# Fitting a helical minibinder to xanthine phosphoribosyltransferase

This site on Erysipelothrix xanthine phosphoribosyltransferase posed a mixed chemical problem: a binder had to cover aromatic rings while satisfying the backbone groups and polar side chains around them. All structures and outcomes here were computed, and none was measured at the bench.

Target sequence: MELLKQRIREAGIARTEEILDVSTFFNAQVDARLMQAIGDDFAEHFKDHDFDVFVTVESSGIAPSVFASLAAQKPLVIIKKSQKVMDDPRFVQQASFSFTKGNAYHLTTQLEFIKGKRIILIDDFLAQGSVVTNVETLLHKADATLVATGICISKDYQPGYQKLSAEGKDVYCQVHVTALEPQTNAIHIK

Starting binder, 64 residues in three helices: QIKYDEKELEIFEKLLKIYLSRRAGFSSKQASEFQELFQELDKRNPALLEYMLEVVNKYYEENQ

Modelled complex:
Amino acid sequence: MELLKQRIREAGIARTEEILDVSTFFNAQVDARLMQAIGDDFAEHFKDHDFDVFVTVESSGIAPSVFASLAAQKPLVIIKKSQKVMDDPRFVQQASFSFTKGNAYHLTTQLEFIKGKRIILIDDFLAQGSVVTNVETLLHKADATLVATGICISKDYQPGYQKLSAEGKDVYCQVHVTALEPQTNAIHIK
Amino acid sequence: QIKYDEKELEIFEKLLKIYLSRRAGFSSKQASEFQELFQELDKRNPALLEYMLEVVNKYYEENQ
């Protein structure tokens, strides 16, 4: 997706070989015209997929997902991160771990929003791929199916995209970042 | 009162060992190994996994 590639080249910052900072236009300050283009691109890509709802995980995935929901005219379910195990049958949960924070949480949503549905996950970044795997496990608990995943920015220097592709998962990434060079602020995009 | 077999205990111990051996964060290799073991324990014995997560989160809170 060319507009997103251009914005990353213009305003992205290679903080380290691992960290791409897009805070000025994407995940702390939001450029709504860019988000509209992101949503339109996901809607066009998934137009021939047979699915019922989008899902995303809070927080940074919400903006691109709302715009995808609007453009495709499909509802969006926002999966929450909870520190608590819930003893309430209206909810479904999946144990998950944050490698960046170093703590555990539970992906949490109401069963009725996803039960039996065909689902596309939208998220902002793909790195390790654990979010995709954990969301799929959550959905299976509700007899739902993850039919595809849409990602704005894949960090291809991390294992997630290659692993999911090798498993035969349907993963669409708008931008593939292959390397970061913080000394020169070089951001390598495929 | 969580029941477990020898394999499940082995997975539990490996998860804790990886977690406790991290320094400034998880390497990519550590994260991948942890995630695989996490998924395997969740499949085999979700209750034991939940106990492991409680231990990890208590450690995290005490070392903030």

## S32M and N57P

The binder's Ser32 hydrogen-bonded to target Gln128, and its Asn57 to the backbone of target Ala104. Swapping both gave a much worse predicted binder, with no reliable placement. Proline lacks a backbone NH and may have disrupted helix 3.

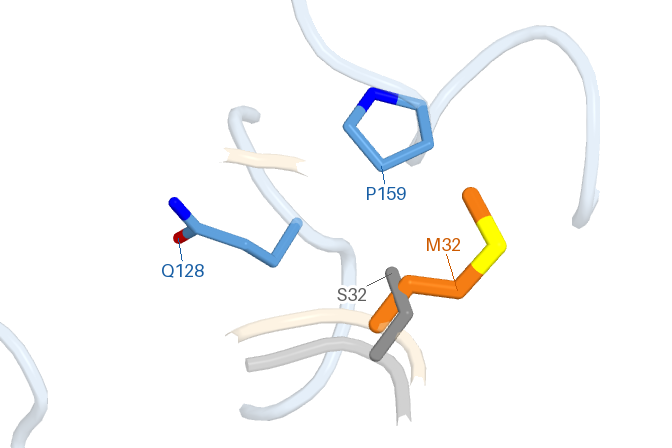
S32M near target Gln128 and Pro159, with the old side chain gray, the new one orange and target residues blue. In every panel, a dashed line is a polar contact in that particular model; the text follows the consensus of the predictions, so the two can differ.

## S32H and E50S

This candidate replaced Ser32 and Glu50, the hydrogen-bond partner of target His106. The pair strongly disfavored predicted binding. His32 only grazed target Gln128 and Pro159, and Ser50 was probably too short to reach His106.

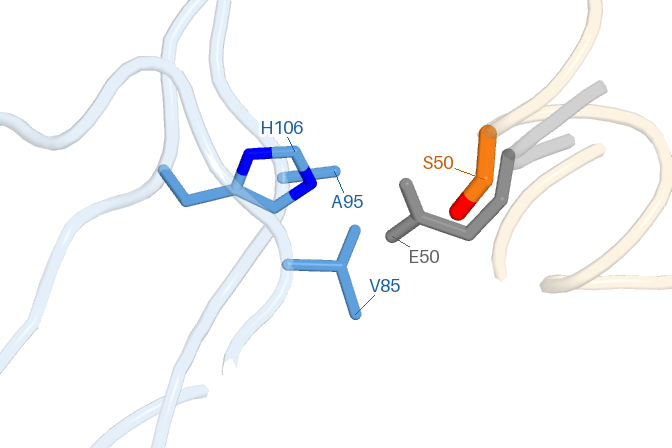
E50S beside target Val85, Ala95 and His106.

## L15M, L53Q and Y60K

Binder Leu15 had no lasting target contact, Leu53 rested on target Ala104, and Tyr60 lay against target Gly102 and Asn103. This candidate roughly matched the best design so far in predicted binding and was not kept. Gln53 hydrogen-bonded to the target backbone at Ser96 and Tyr105, and Lys60 at Lys101, perhaps offsetting lost hydrophobic contact.

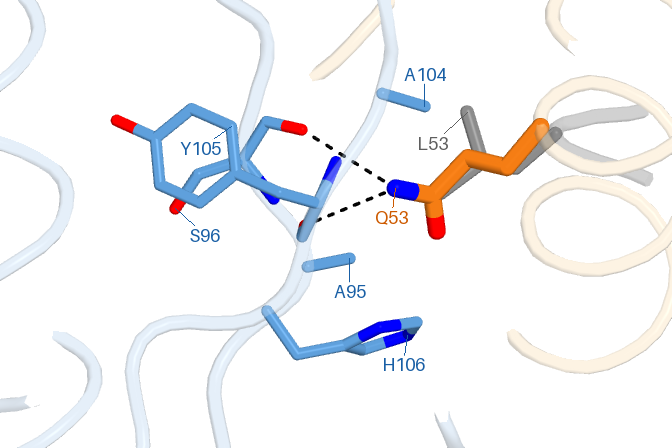
L53Q among target Ala95, Ser96, Ala104 and Tyr105.

## S32E and N57M

These swaps removed the side chains that bonded to target Gln128 and Ala104. The computed verdict was heavily detrimental. Glu32 leaned on target Pro159 and Met57 on target Asn103 and Ala104, apparently poor substitutes for the hydrogen bonds.

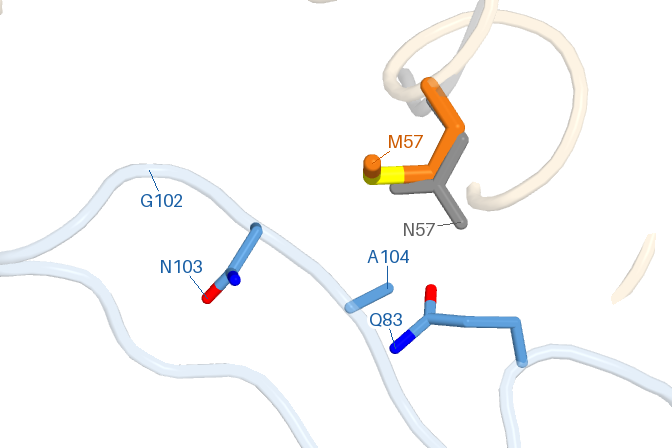
N57M beside target Asn103 and Ala104.

## R22H, F34Y and F38T

Binder Arg22 skimmed target Gly102, Phe34 covered target Phe97 and Phe99, and Phe38 lay along target Ala95 to Phe97. After the swaps, the binder was predicted to hold on far more loosely. No dependable pose emerged, plausibly because an added hydroxyl and a missing ring spoiled the aromatic cluster.

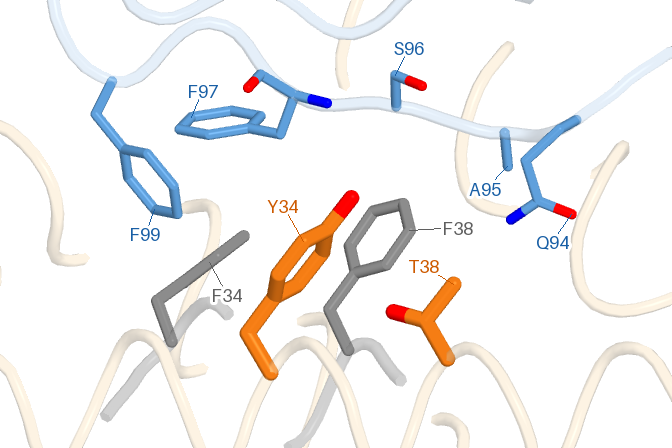
F34Y and F38T with target Ala95, Ser96, Phe97 and Phe99.

## D42Q and L53A

Binder Asp42 hydrogen-bonded to target Gln94, while Leu53 covered target Ala104. The result was a worse predicted binder. Gln42 kept the bond, but Ala53 met target Phe97 instead, and binder Phe26, Ala31 and Ser32 lost contacts, suggesting that the helices had shifted.

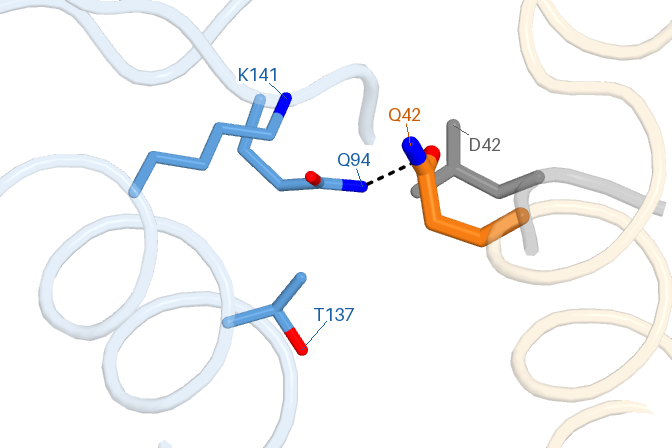
D42Q near target Gln94, Thr137 and Lys141.

## F26L and Q35N

The binder's loop residue Phe26 spanned target Phe97 and Phe99; its Gln35 touched target Ser130 and bonded to Asn134. Together the swaps sharply disfavored modelled binding. Leu26 reached only Phe99 and Asn35 only Ser130, so both may have been too short.

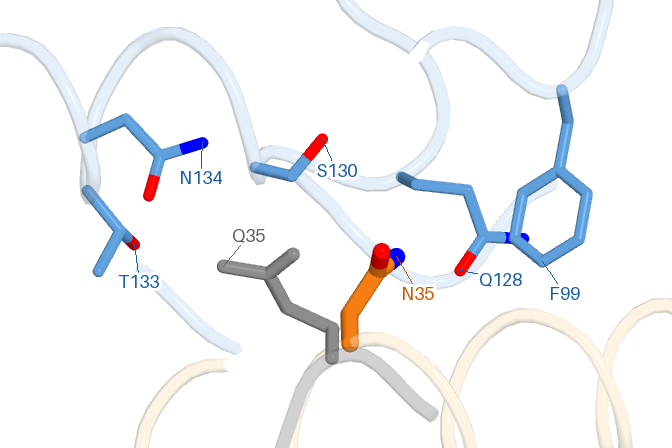
Q35N near target Ser130 and Asn134.

## F26M and L49F

Phe26 was replaced again, along with Leu49, which brushed target Ala95. This candidate fell far short of the best design so far in the prediction. Phe49 settled against Ala95, but Met26, like leucine, missed target Phe97, hinting that bridging both rings took an aromatic side chain.

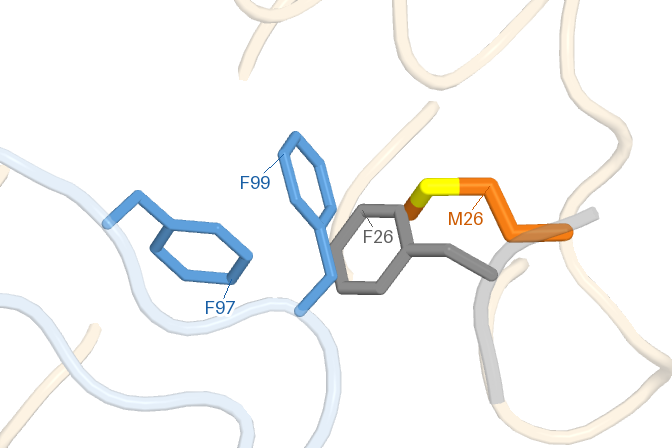
F26M with target Phe97 and Phe99.

## E36D and Y60H

Binder Glu36 had no persistent partner, and Tyr60 lay against target Gly102 and Asn103. The computed verdict was beneficial, and this became the best design so far. Asp36 formed a salt bridge with target Lys163, while His60 hydrogen-bonded to the Gly102 backbone and stayed against Asn103. Either new polar interaction could explain the gain.

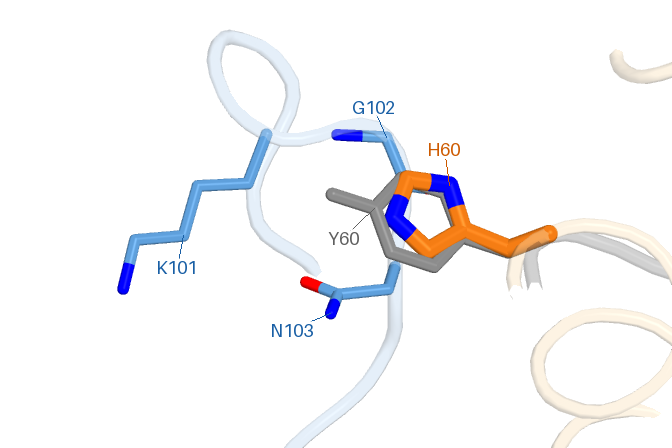
Y60H beside target Lys101, Gly102 and Asn103.

## D36E, D42N and L53E

Binder Asp36 paired with target Lys163, Asp42 with target Gln94, and Leu53 sat on target Ala104. With all three swapped, the predicted grip was much looser. Glu53 bonded to target His106, but Glu36 and Asn42 scarcely met their partners. Those interactions seemed sensitive to side-chain length and charge.

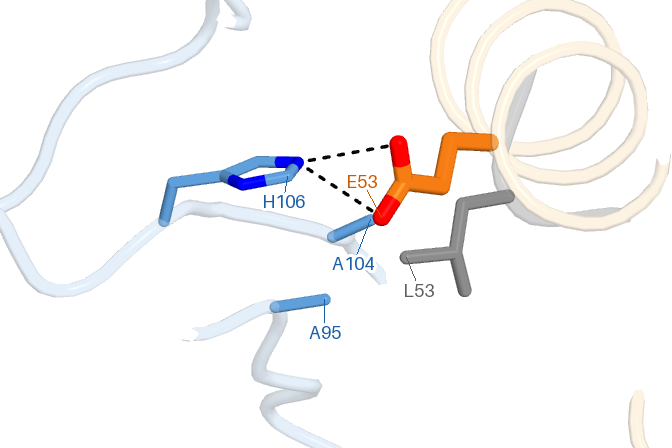
L53E near target Ala95, Ala104 and His106.

## Q35D and V56I

Binder Gln35 bonded to target Asn134, and Val56 just reached target Phe97 and Gly102. The swaps gave a better predicted binder and were carried forward. Ile56 pressed against Phe97, Asp35 stayed on target Ser130, and binder Gln39 took over the bond to Asn134. Fuller cover of the ring, or another acid near target Lys163, may have helped.

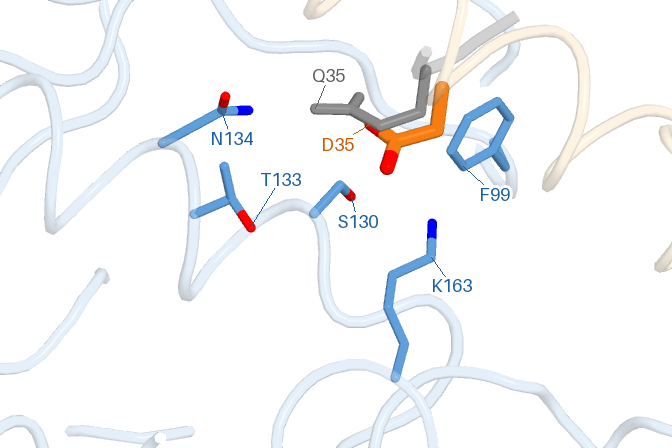
Q35D among target Ser130, Asn134 and Lys163.

## Y19H and A31G

Binder Tyr19 touched target Phe97 and bonded to the Gly102 backbone, while Ala31 nestled against target Phe99 and Gln128. Shrinking both greatly disfavored predicted binding. The replacements hardly reached those partners, and binder His60 lost its Gly102 bond. Glycine may also have loosened helix 2.

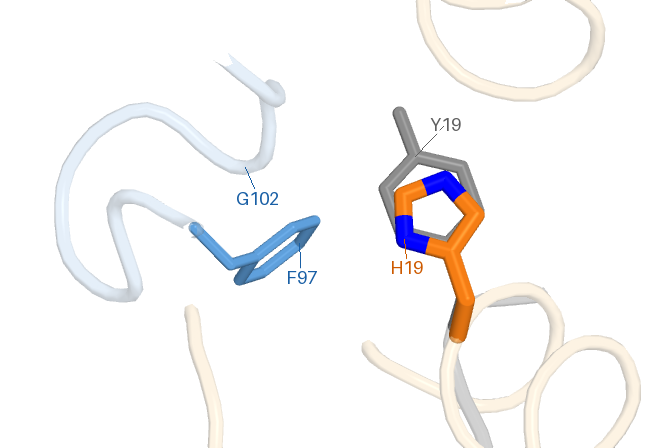
Y19H with target Phe97 and Gly102.

## Q39W, E50H and H60Y

Binder Gln39, Glu50 and His60 hydrogen-bonded to target Asn134, His106 and Gly102, respectively. The candidate badly underperformed the best design so far in modelled binding. Trp39 spread over target Thr133, Asn134 and Thr137, but none of the replacements kept its hydrogen bond, which bulk apparently could not make up for.

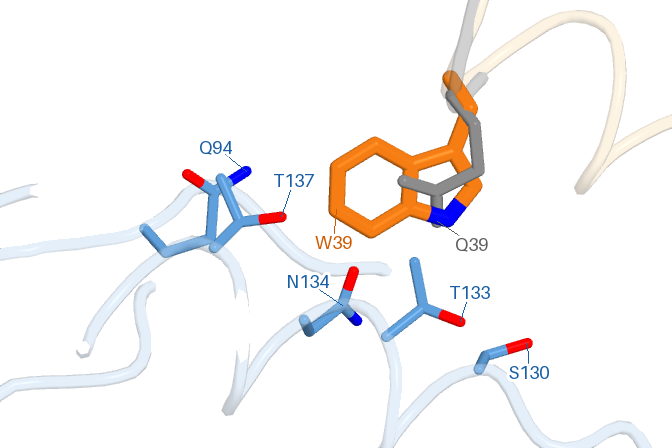
Q39W against target Thr133, Asn134 and Thr137.

## Q39V and D42G

These swaps removed helix 2's polar links to target Asn134 and Gln94. The predicted effect was severely detrimental. Val39 only skimmed target Thr133, and Gly42 made no sustained contact. Both residues also suit helices poorly, which may have added to the cost.

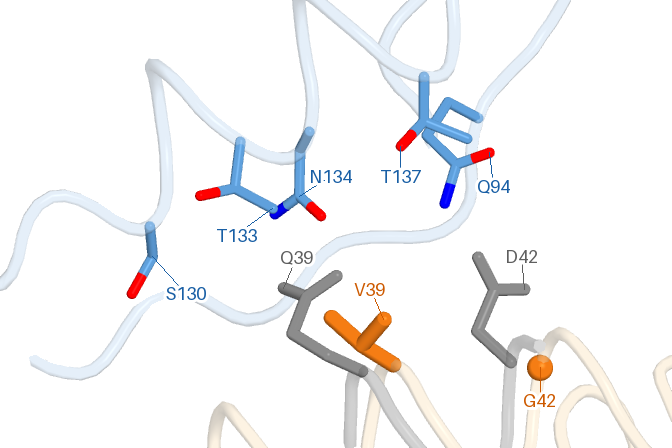
Q39V and D42G near target Gln94, Thr133 and Asn134.

## L9R, L15M and M52L

None of the binder's Leu9, Leu15 or Met52 made regular contact with the target. After the swaps, it was predicted to hold on more tightly, and all three were kept. The new residues also stayed off the interface, so contacts did not explain the gain; an effect on the binder's own fold was possible.

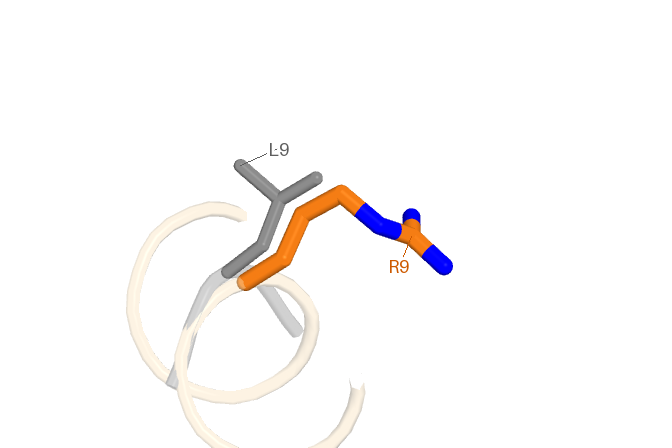
L9R, with no target residue close enough to be drawn.

## F34L and L53F

Binder Phe34 covered target Phe97 and Phe99, and Leu53 rested on target Ala104. The exchange gave a far worse predicted binder. Leu34 still met both rings and Phe53 extended to target Ala95 and Ser96, but binder Phe38 left Phe97 and backbone bonds to target Gln128 disappeared. The redistributed bulk probably displaced helix 2.

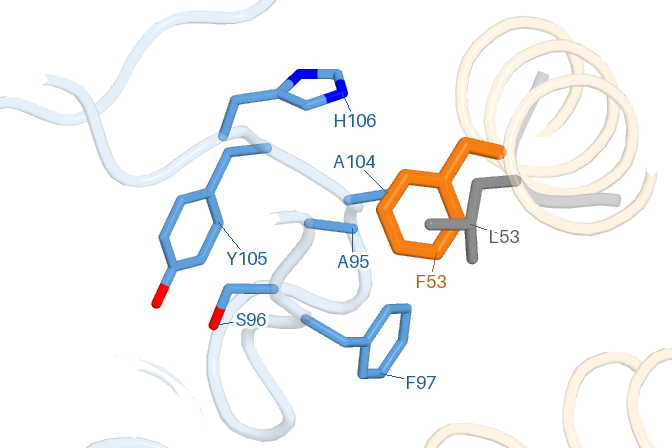
L53F beside target Ala95, Ser96 and Ala104.

## F26E, F34H and D42F

Binder Phe26 and Phe34 shared target Phe97 and Phe99, while Asp42 bonded to target Gln94. The swaps strongly disfavored predicted binding, leaving no trustworthy pose. Polar groups facing the rings and a ring facing glutamine likely mismatched both surfaces.

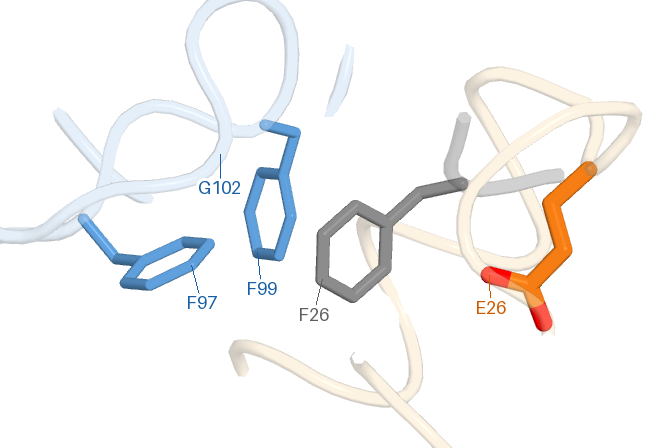
F26E, laid onto the earlier design's pose, near target Phe97, Phe99 and Gly102.

## The resulting design

The best design overall carried L9R, L15M, Q35D, E36D, M52L, V56I and Y60H. It was predicted to bind far better than the start, through a confidently modelled interface in which Asp35 also paired with target Lys163.

Final sequence: QIKYDEKEREIFEKMLKIYLSRRAGFSSKQASEFDDLFQELDKRNPALLEYLLEVINKYHEENQ

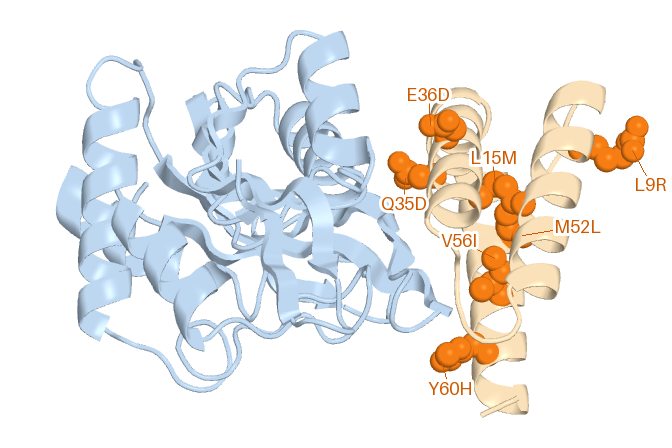
The final complex, with the target pale blue, the binder pale orange and side chains that differ from the start as orange spheres.

## What this target wants

Because swaps always came in groups, preferences at single positions remained inferences. The predictions favored a hydrophobic cradle around target Phe97 and Phe99, built from binder Tyr19, Phe26, Phe34 and Phe38, with Ala31 and Ile56 filling in.

Around it, they favored polar side chains of the right reach: Asp35 and Asp36 for target Lys163, Ser28 and Ser32 by target Gln128, Gln39 for target Asn134, Asp42 for target Gln94, and Glu50 for target His106. Asn57 and His60 suited the target backbone at Ala104 and Gly102. Leucine served at binder position 53, though glutamine appeared tolerable.

The predictions disfavored candidates that shrank the cradle's rings or made them more polar, enlarged Ser32, traded hydrogen bonds for bulk, or put proline or glycine into the contacting helices.